Researcher: The target is immunity protein Imm1: MGSLDVYYLPEHDESPVMVATEDEVDAFIDKVVAQSPMAAPILMDLHLSGDPYAQGLDVGVVAERGLIRYAGRDWPLGVVSTGEASAGGNPVPYFYMGHWREFPSNAEISLATIKAAIKEFMSTNGVRPICVQWQEVDELADQ

The starting minibinder is: LRVIGYIHRLGKTRYQVLVRITDDDGEVTDYRWFVELNKNDEVVEDEVTFTPEEQAAAEAKLRELLEAAR

The two are predicted to dock like this:
């Protein structure tokens, strides 16, 4: 099972949080949820400690929900989680280290699925989690 | 070459840059470009092998994105 280096606070730039076990995933996500305000939900950047430039996740959590973006060589622009909300609504904003990021209105999924996806990503050493339903998002279309 | 890009700051000197390069024939290639910059905003580490023309265009876009984010 691969370990993760996690970044979501400025001090993590020099010393990221390391998460190495399934129990640590559960505890860490619960900790971040407790810190995540509704007005500025926390987004985190997760890398495999042994291969930080390969596949990665962006994970946002707030209250009982969150979202995930996966990117890698096969999916350079990335894919984002798909939940049960309707598409086409207002984008949902998350906040990473002083920067807002917007996601599709239907991107949010349950916290339980977030935890499962992170564990699957670790256990497969970076394979895109199959427990998540994914959608393509063209972040470059708005540039 | 035409280049559009989107920049994600990962840390003080580390960035993930999404880059779309369209060549003169209209062929599009998307890159997920991790960069580390020195104090002069010069690339000192990356994981993408661009052609020399692509590299020049990508670095020009990167500087534009960095200035816009300041």
């Amino acid at each position: 099972m691969g370990s993760l280096d996690v970044y979501y606070l400025p001090e993590h730039d020099e010393s990221p949080v390391m998460v190495a076990t399934e129990d640590e995933v559960d505890a860490f996500i619960d900790k971040v949820v407790a810190q995540s305000p509704m007005a500025a939900p926390i987004l985190m950047d997760l890398h495999l400690s042994g291969d930080p430039y390969a596949q990665g996740l962006d994970v946002g959590v707030v209250a009982e929900r969150g979202l995930i973006r996966y990117a890698g060589r096969d999916w350079p622009l990335g894919v984002v989680s798909t939940g049960e909300a309707s598409a086409g609504g207002n984008p949902v904003p998350y906040f990473y280290m002083g920067h807002w990021r917007e996601f599709p209105s239907n991107a949010e999924i349950s916290l339980a699925t977030i935890k499962a996806a992170i564990k699957e990503f670790m256990s497969t050493n970076g394979v895109r989690p199959i427990c998540v339903q994914w959608q393509e998002v063209d972040e470059l279309a708005d540039q | 070459l035409r280049v559009i890009g989107y920049i994600h700051r990962l840390g003080k000197t580390r960035y993930q840059v999404l880059v779309r390069i369209t060549d003169d024939d209209g062929e599009v290639t998307d890159y997920r470009w991790f960069v580390e910059l020195n104090k002069n905003d010069e690339v000192v580490e990356d994981e993408v092998t661009f052609t020399p023309e692509e590299q020049a265009a990508a670095e020009a876009k990167l500087r534009e994105l960095l200035e816009a984010a300041r």

Modeller: All structures and outcomes here are computed predictions, with no binding measurements behind them.

Researcher: What happens with binder arginine 9 to tryptophan plus aspartate 30 to tryptophan?

Modeller: Arg9 grazes the target's Tyr96 and His99, while Asp30 rests against its Pro76 and Leu77. The pair is predicted to destabilize the complex and is dropped. No reliable pose emerges; added bulk may be responsible, though neither substitution is isolated.

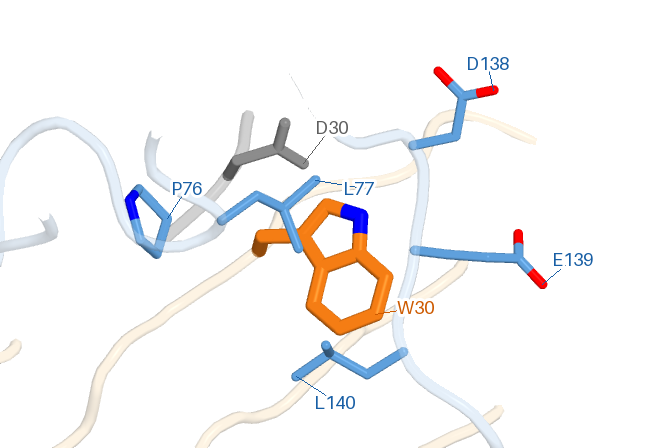
Aspartate 30 to tryptophan, with the old side chain gray, the new one orange, and target residues, including Pro76 and Leu77, blue. Each close-up shows one of several predicted models, with close polar atoms joined by dashes; the description keeps to bonds found in a majority of the models.

Researcher: And threonine 13 to serine?

Modeller: This binder loop residue only brushes target Asp13. Predicted binding is essentially unchanged, so threonine stays. Serine makes the same faint contact, and although contacts shift elsewhere, threonine's methyl group seems to matter little.

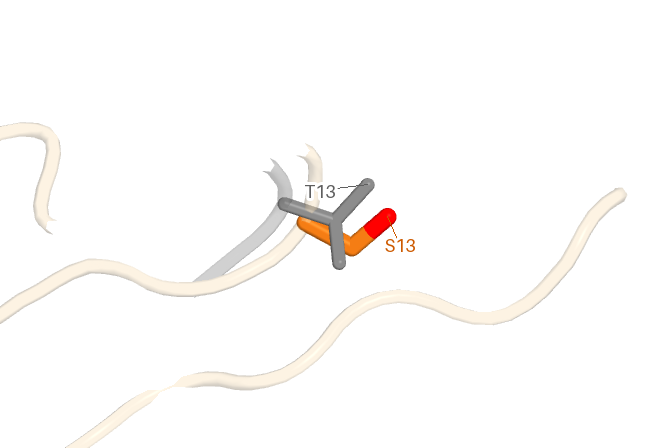
Threonine 13 to serine, with no target residue near enough to draw.

Researcher: What about arginine 32 to valine?

Modeller: Arg32, on the binder's third strand, hydrogen-bonds to the backbone of target Ala54 and lies against Ala71 and Pro76. Predicted affinity decreases, and arginine is kept. The variant cannot be placed confidently, plausibly because valine has neither the reach nor a side-chain hydrogen-bond donor.

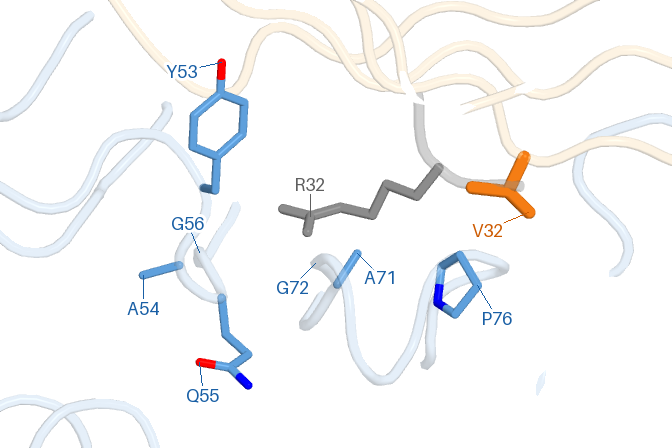
Arginine 32 to valine, near target Ala54, Ala71 and Pro76.

Researcher: How does glycine 5 to glutamine fare with histidine 8 to arginine?

Modeller: On the binder's first strand, Gly5 skims target Leu140 and Gln143, and His8 contacts and hydrogen-bonds to target Arg101. This variant ranks lower and is set aside. Its pose is uncertain. Arginine might repel Arg101, or glutamine might crowd the space around glycine.

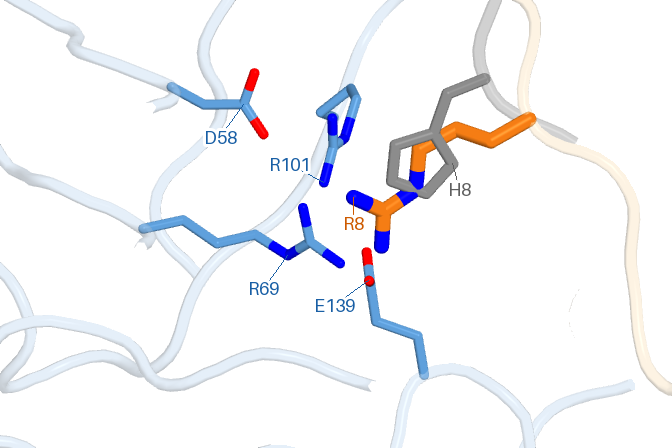
Histidine 8 to arginine, overlaid on the parent's pose, with target Asp58, Arg69, Arg101 and Glu139.

Researcher: What does tyrosine 6 to lysine do?

Modeller: Tyr6, on the same strand, leans on target Glu139. Predicted binding is greatly improved, and this becomes the parent sequence. Lys6 makes only glancing contact with target Glu139 and Leu140, so packing doesn't explain the gain. Its positive charge may suit this acidic loop even at a distance.

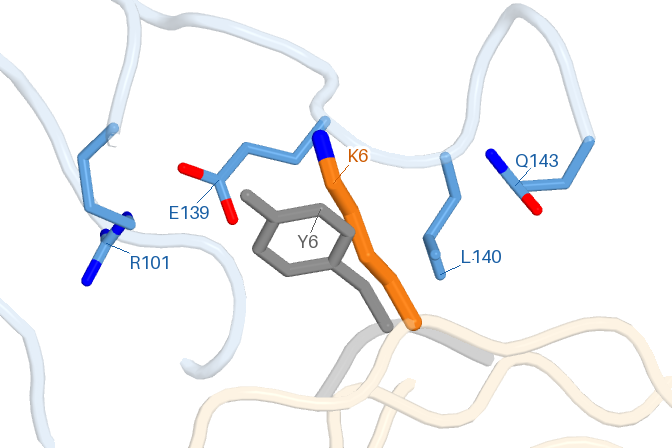
Tyrosine 6 to lysine, beside target Glu139 and Leu140.

Researcher: And glutamine 16 to glutamate with glutamate 47 to asparagine?

Modeller: Gln16, on the binder's second strand, just reaches target Arg69. Its loop residue Glu47 touches target Tyr53 and forms a salt bridge with Arg73. The modelled interaction gets stronger, and both substitutions carry forward. Glu16 now pairs with Arg69, Asn47 keeps only the Tyr53 contact, and binder Arg32 gains a hydrogen bond to the backbone of target Ala71. The new salt bridge may outweigh the lost one, but the credit can't be divided.

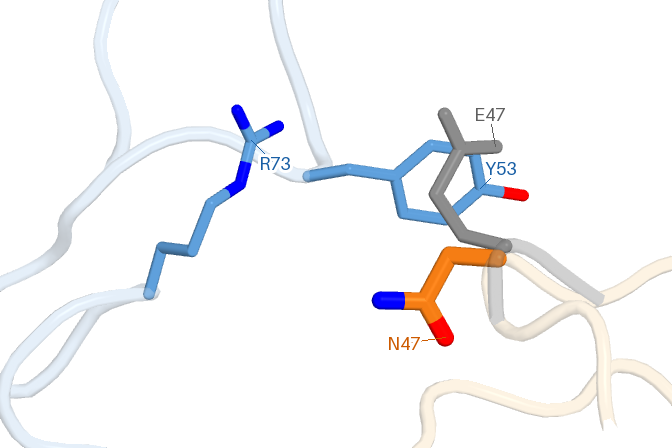
Glutamate 47 to asparagine, with target Tyr53 and Arg73.

Researcher: What of isoleucine 4 to asparagine plus histidine 8 to isoleucine?

Modeller: Ile4 sits against target Leu140 and Gln143; His8 touches target Arg101 and, in this parent, hydrogen-bonds to Glu139. Predicted binding is reduced, so neither is adopted. Asn4 retains only Gln143, and Ile8 hardly reaches Arg101. The lost packing and hydrogen bond apparently outweigh new links from binder Gly5 to Gln143 and binder Lys6 to Glu139.

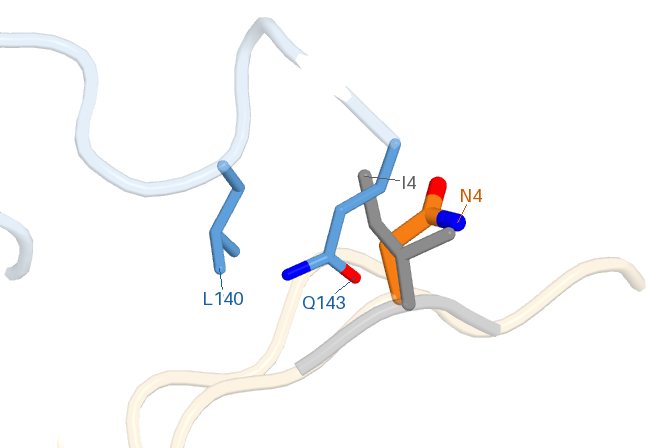
Isoleucine 4 to asparagine, with target Leu140 and Gln143.

Researcher: How about leucine 18 to phenylalanine with arginine 20 to tyrosine?

Modeller: On the second strand, Leu18 nestles against target Leu77, Glu139 and Leu140, while Arg20 forms a salt bridge with target Asp138 and also touches Leu140. Predicted affinity decreases sharply, and the parent sequence stands. There is no dependable pose. Two rings may not fit here, and tyrosine cannot replace the charge.

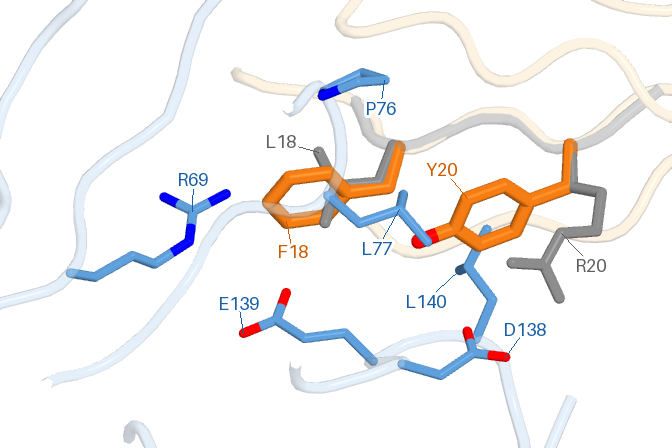
Leucine 18 to phenylalanine and arginine 20 to tyrosine, overlaid on the parent's pose, near target Leu77, Asp138, Glu139 and Leu140.

Researcher: And valine 19 to tryptophan?

Modeller: Val19 lies between those two, scarcely touching target Leu140. The modelled interaction gets weaker, so valine remains. Tryptophan's contact is equally marginal, leaving the loss unexplained; its bulk might disturb the binder's own packing.

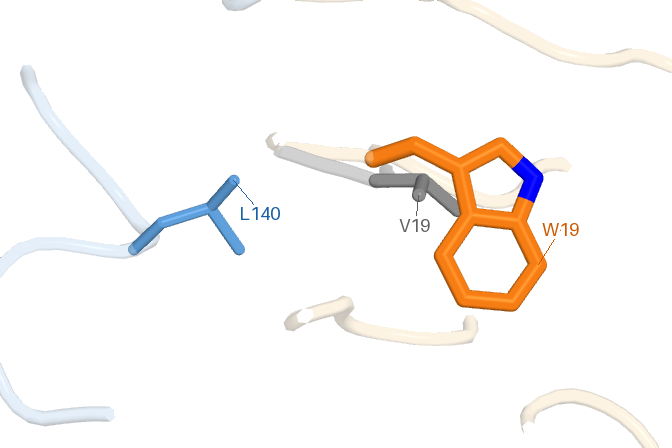
Valine 19 to tryptophan, with target Leu140.

Researcher: What comes of isoleucine 4 to methionine plus arginine 9 to phenylalanine?

Modeller: Ile4 contacts target Leu140 and Gln143, while Arg9 only grazes target Tyr96 and His99. Together the substitutions are predicted to stabilize the complex, and both join the parent sequence. Met4 keeps isoleucine's partners, and Phe9 settles against target Tyr96, Met97 and His99. Binder Gly5 gains a backbone hydrogen bond to target Gln143, and Lys6 a salt bridge to target Glu139. The first strand may sit more snugly, through either substitution or both.

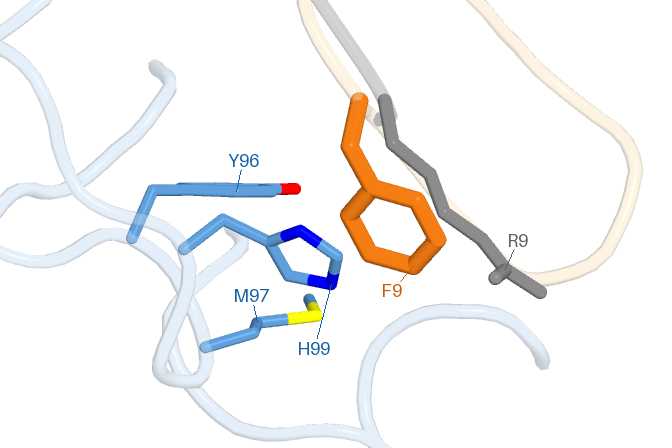
Arginine 9 to phenylalanine, with target Tyr96, Met97 and His99.

Researcher: What about methionine 4 to isoleucine alone?

Modeller: Met4 rests on target Leu140 and Gln143. The reversal ranks about the same, and methionine stays. Ile4 touches only Gln143 and binder Gly5 loses its hydrogen bond, while binder Leu18 picks up Leu140. Either hydrophobic side chain seems adequate.

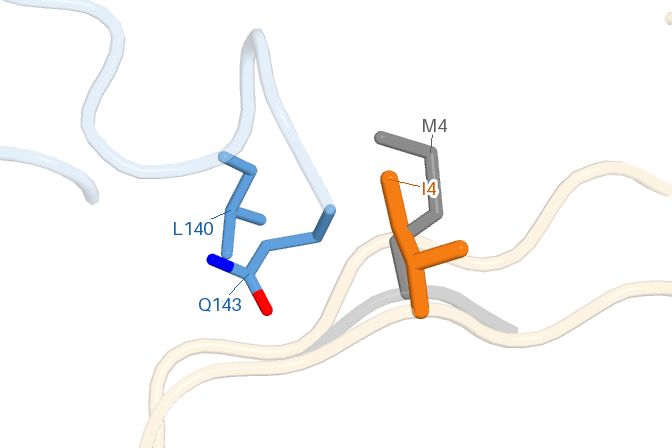
Methionine 4 to isoleucine, beside target Leu140 and Gln143.

Researcher: And aspartate 30 to phenylalanine with tyrosine 31 to phenylalanine?

Modeller: On the third strand, Asp30 meets target Pro76 and Leu77, and Tyr31 brushes Pro76. The variant ranks far lower and is discarded. Phe30 keeps only Leu77, and Phe31 stays peripheral. The binder also loses the Gly5 hydrogen bond and the Lys6 and Arg20 salt bridges. A ring at 30 may dislodge neighbouring strands, though position 31 could contribute.

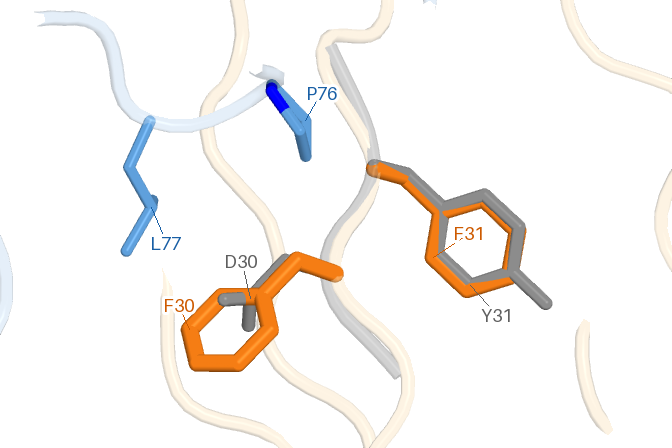
Aspartate 30 to phenylalanine and tyrosine 31 to phenylalanine, with target Pro76 and Leu77.

Researcher: How does phenylalanine 34 to valine fare?

Modeller: Further along that strand, Phe34 presses against target His47 and Tyr53. Predicted affinity increases, making this the parent sequence. Val34 keeps only Tyr53, but binder Glu45 now touches that tyrosine and binder Asn47 hydrogen-bonds to its backbone. Binder Arg32 loses its hydrogen bond to target Ala71 but escapes the like charge of Arg69, while binder Glu16 nears target Asp58. A smaller side chain probably lets its neighbours close around Tyr53.

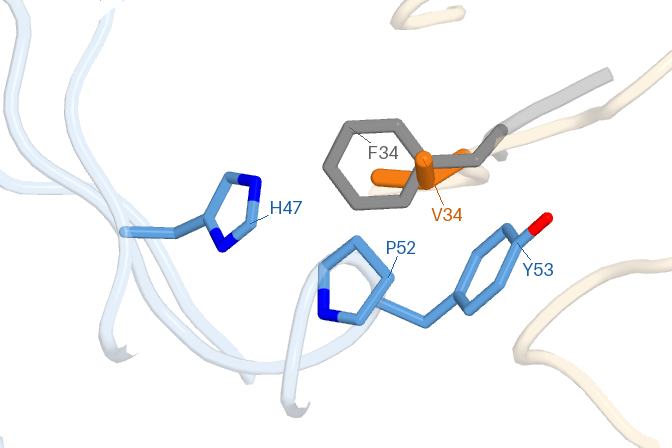
Phenylalanine 34 to valine, with target His47, Pro52 and Tyr53.

Researcher: What does arginine 20 to histidine do?

Modeller: Arg20 pairs with target Asp138 and lies along Leu140. Predicted binding is reduced, so arginine is retained. His20 keeps Leu140 but loses the salt bridge, likely because it is shorter and mostly uncharged. Binder His8 also loses its hydrogen bond to target Glu139, while Lys6 gains one to that residue's backbone.

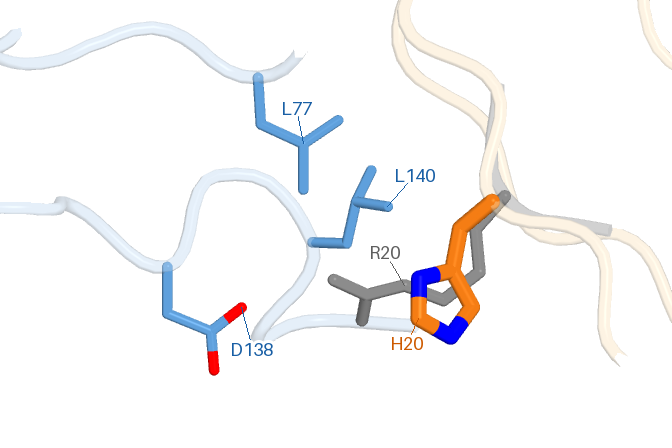
Arginine 20 to histidine, with target Leu77, Asp138 and Leu140.

Researcher: And phenylalanine 9 to arginine plus valine 34 to leucine?

Modeller: Phe9 covers target Tyr96, Met97 and His99, and Val34 touches target Tyr53. Predicted affinity holds roughly level, and the parent sequence stays. Arg9 makes only faint contacts, Leu34 keeps Tyr53, and binder Arg32 regains its bond to target Ala71. Either the ring at 9 matters less than its contacts suggest, or leucine compensates.

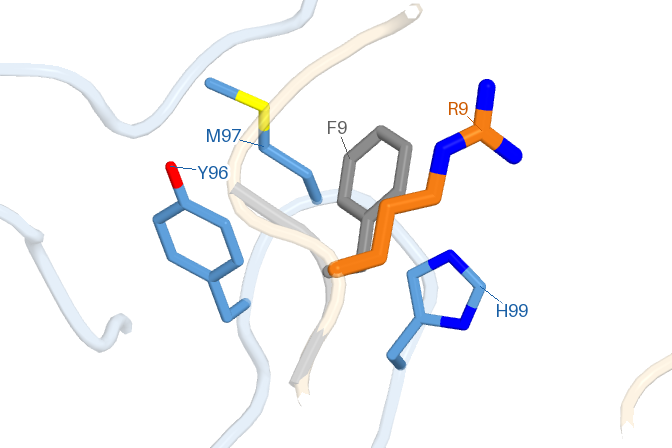
Phenylalanine 9 to arginine, near target Tyr96, Met97 and His99.

Researcher: What about lysine 6 to glutamate with aspartate 30 to valine?

Modeller: Lys6 forms a salt bridge with target Glu139, and Asp30 lies against target Pro76 and Leu77. The modelled interaction gets much weaker, and neither is kept. Val30 preserves both contacts, whereas Glu6 puts a negative charge against Glu139. Repulsion is the likelier cause, though valine may share the blame.

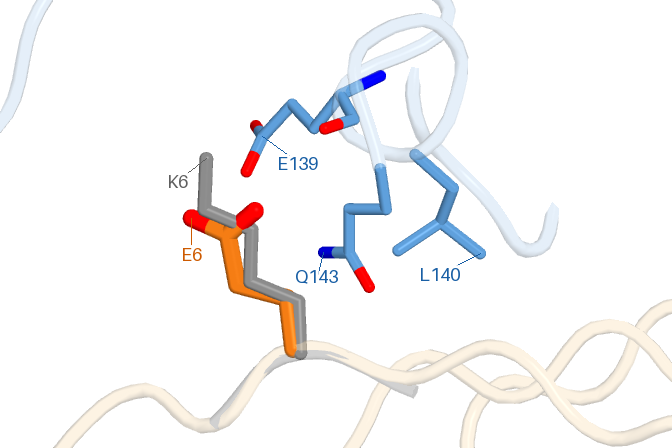
Lysine 6 to glutamate, with target Glu139, Leu140 and Gln143.

Researcher: Which design ranks highest overall?

Modeller: The one carrying Met4, Lys6, Phe9, Glu16, Val34 and Asn47, which ranks far above the start and has a confidently predicted interface: LRVMGKIHFLGKTRYEVLVRITDDDGEVTDYRWVVELNKNDEVVEDNVTFTPEEQAAAEAKLRELLEAAR

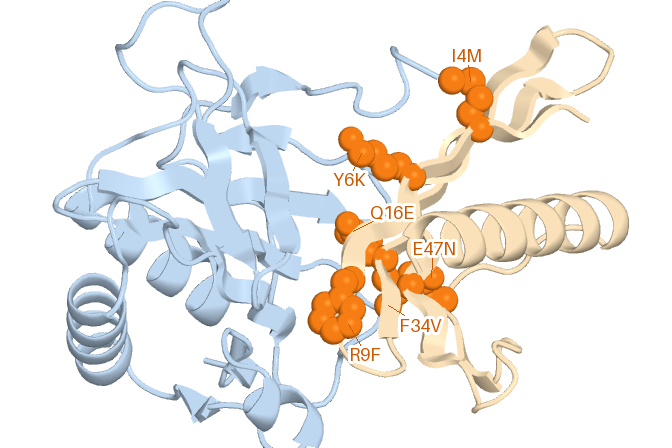
The final complex, with the target pale blue, the binder pale orange, and side chains that differ from the start as orange spheres.

Researcher: What does this target want from a binder?

Modeller: The predictions favor positive side chains facing the target's acidic loop: Lys6 for Glu139 and Arg20 for Asp138. They also favor a long hydrogen-bond donor, Arg32, reaching the backbone of target Ala54, and valine over phenylalanine at 34 beside target Tyr53. Single substitutions support each of these.

Paired substitutions suggest, less firmly, a hydrophobic residue at binder position 4, histidine at 8, leucine at 18, and Glu16 facing target Arg69 together with Asn47 beside target Tyr53. Phenylalanine at 9 adds contacts but may be dispensable. The predictions argue against a negative charge at 6, shortening either key arginine, and large rings at 18 through 20. Every variant replacing binder Asp30 also ranks lower, although each carries a second substitution.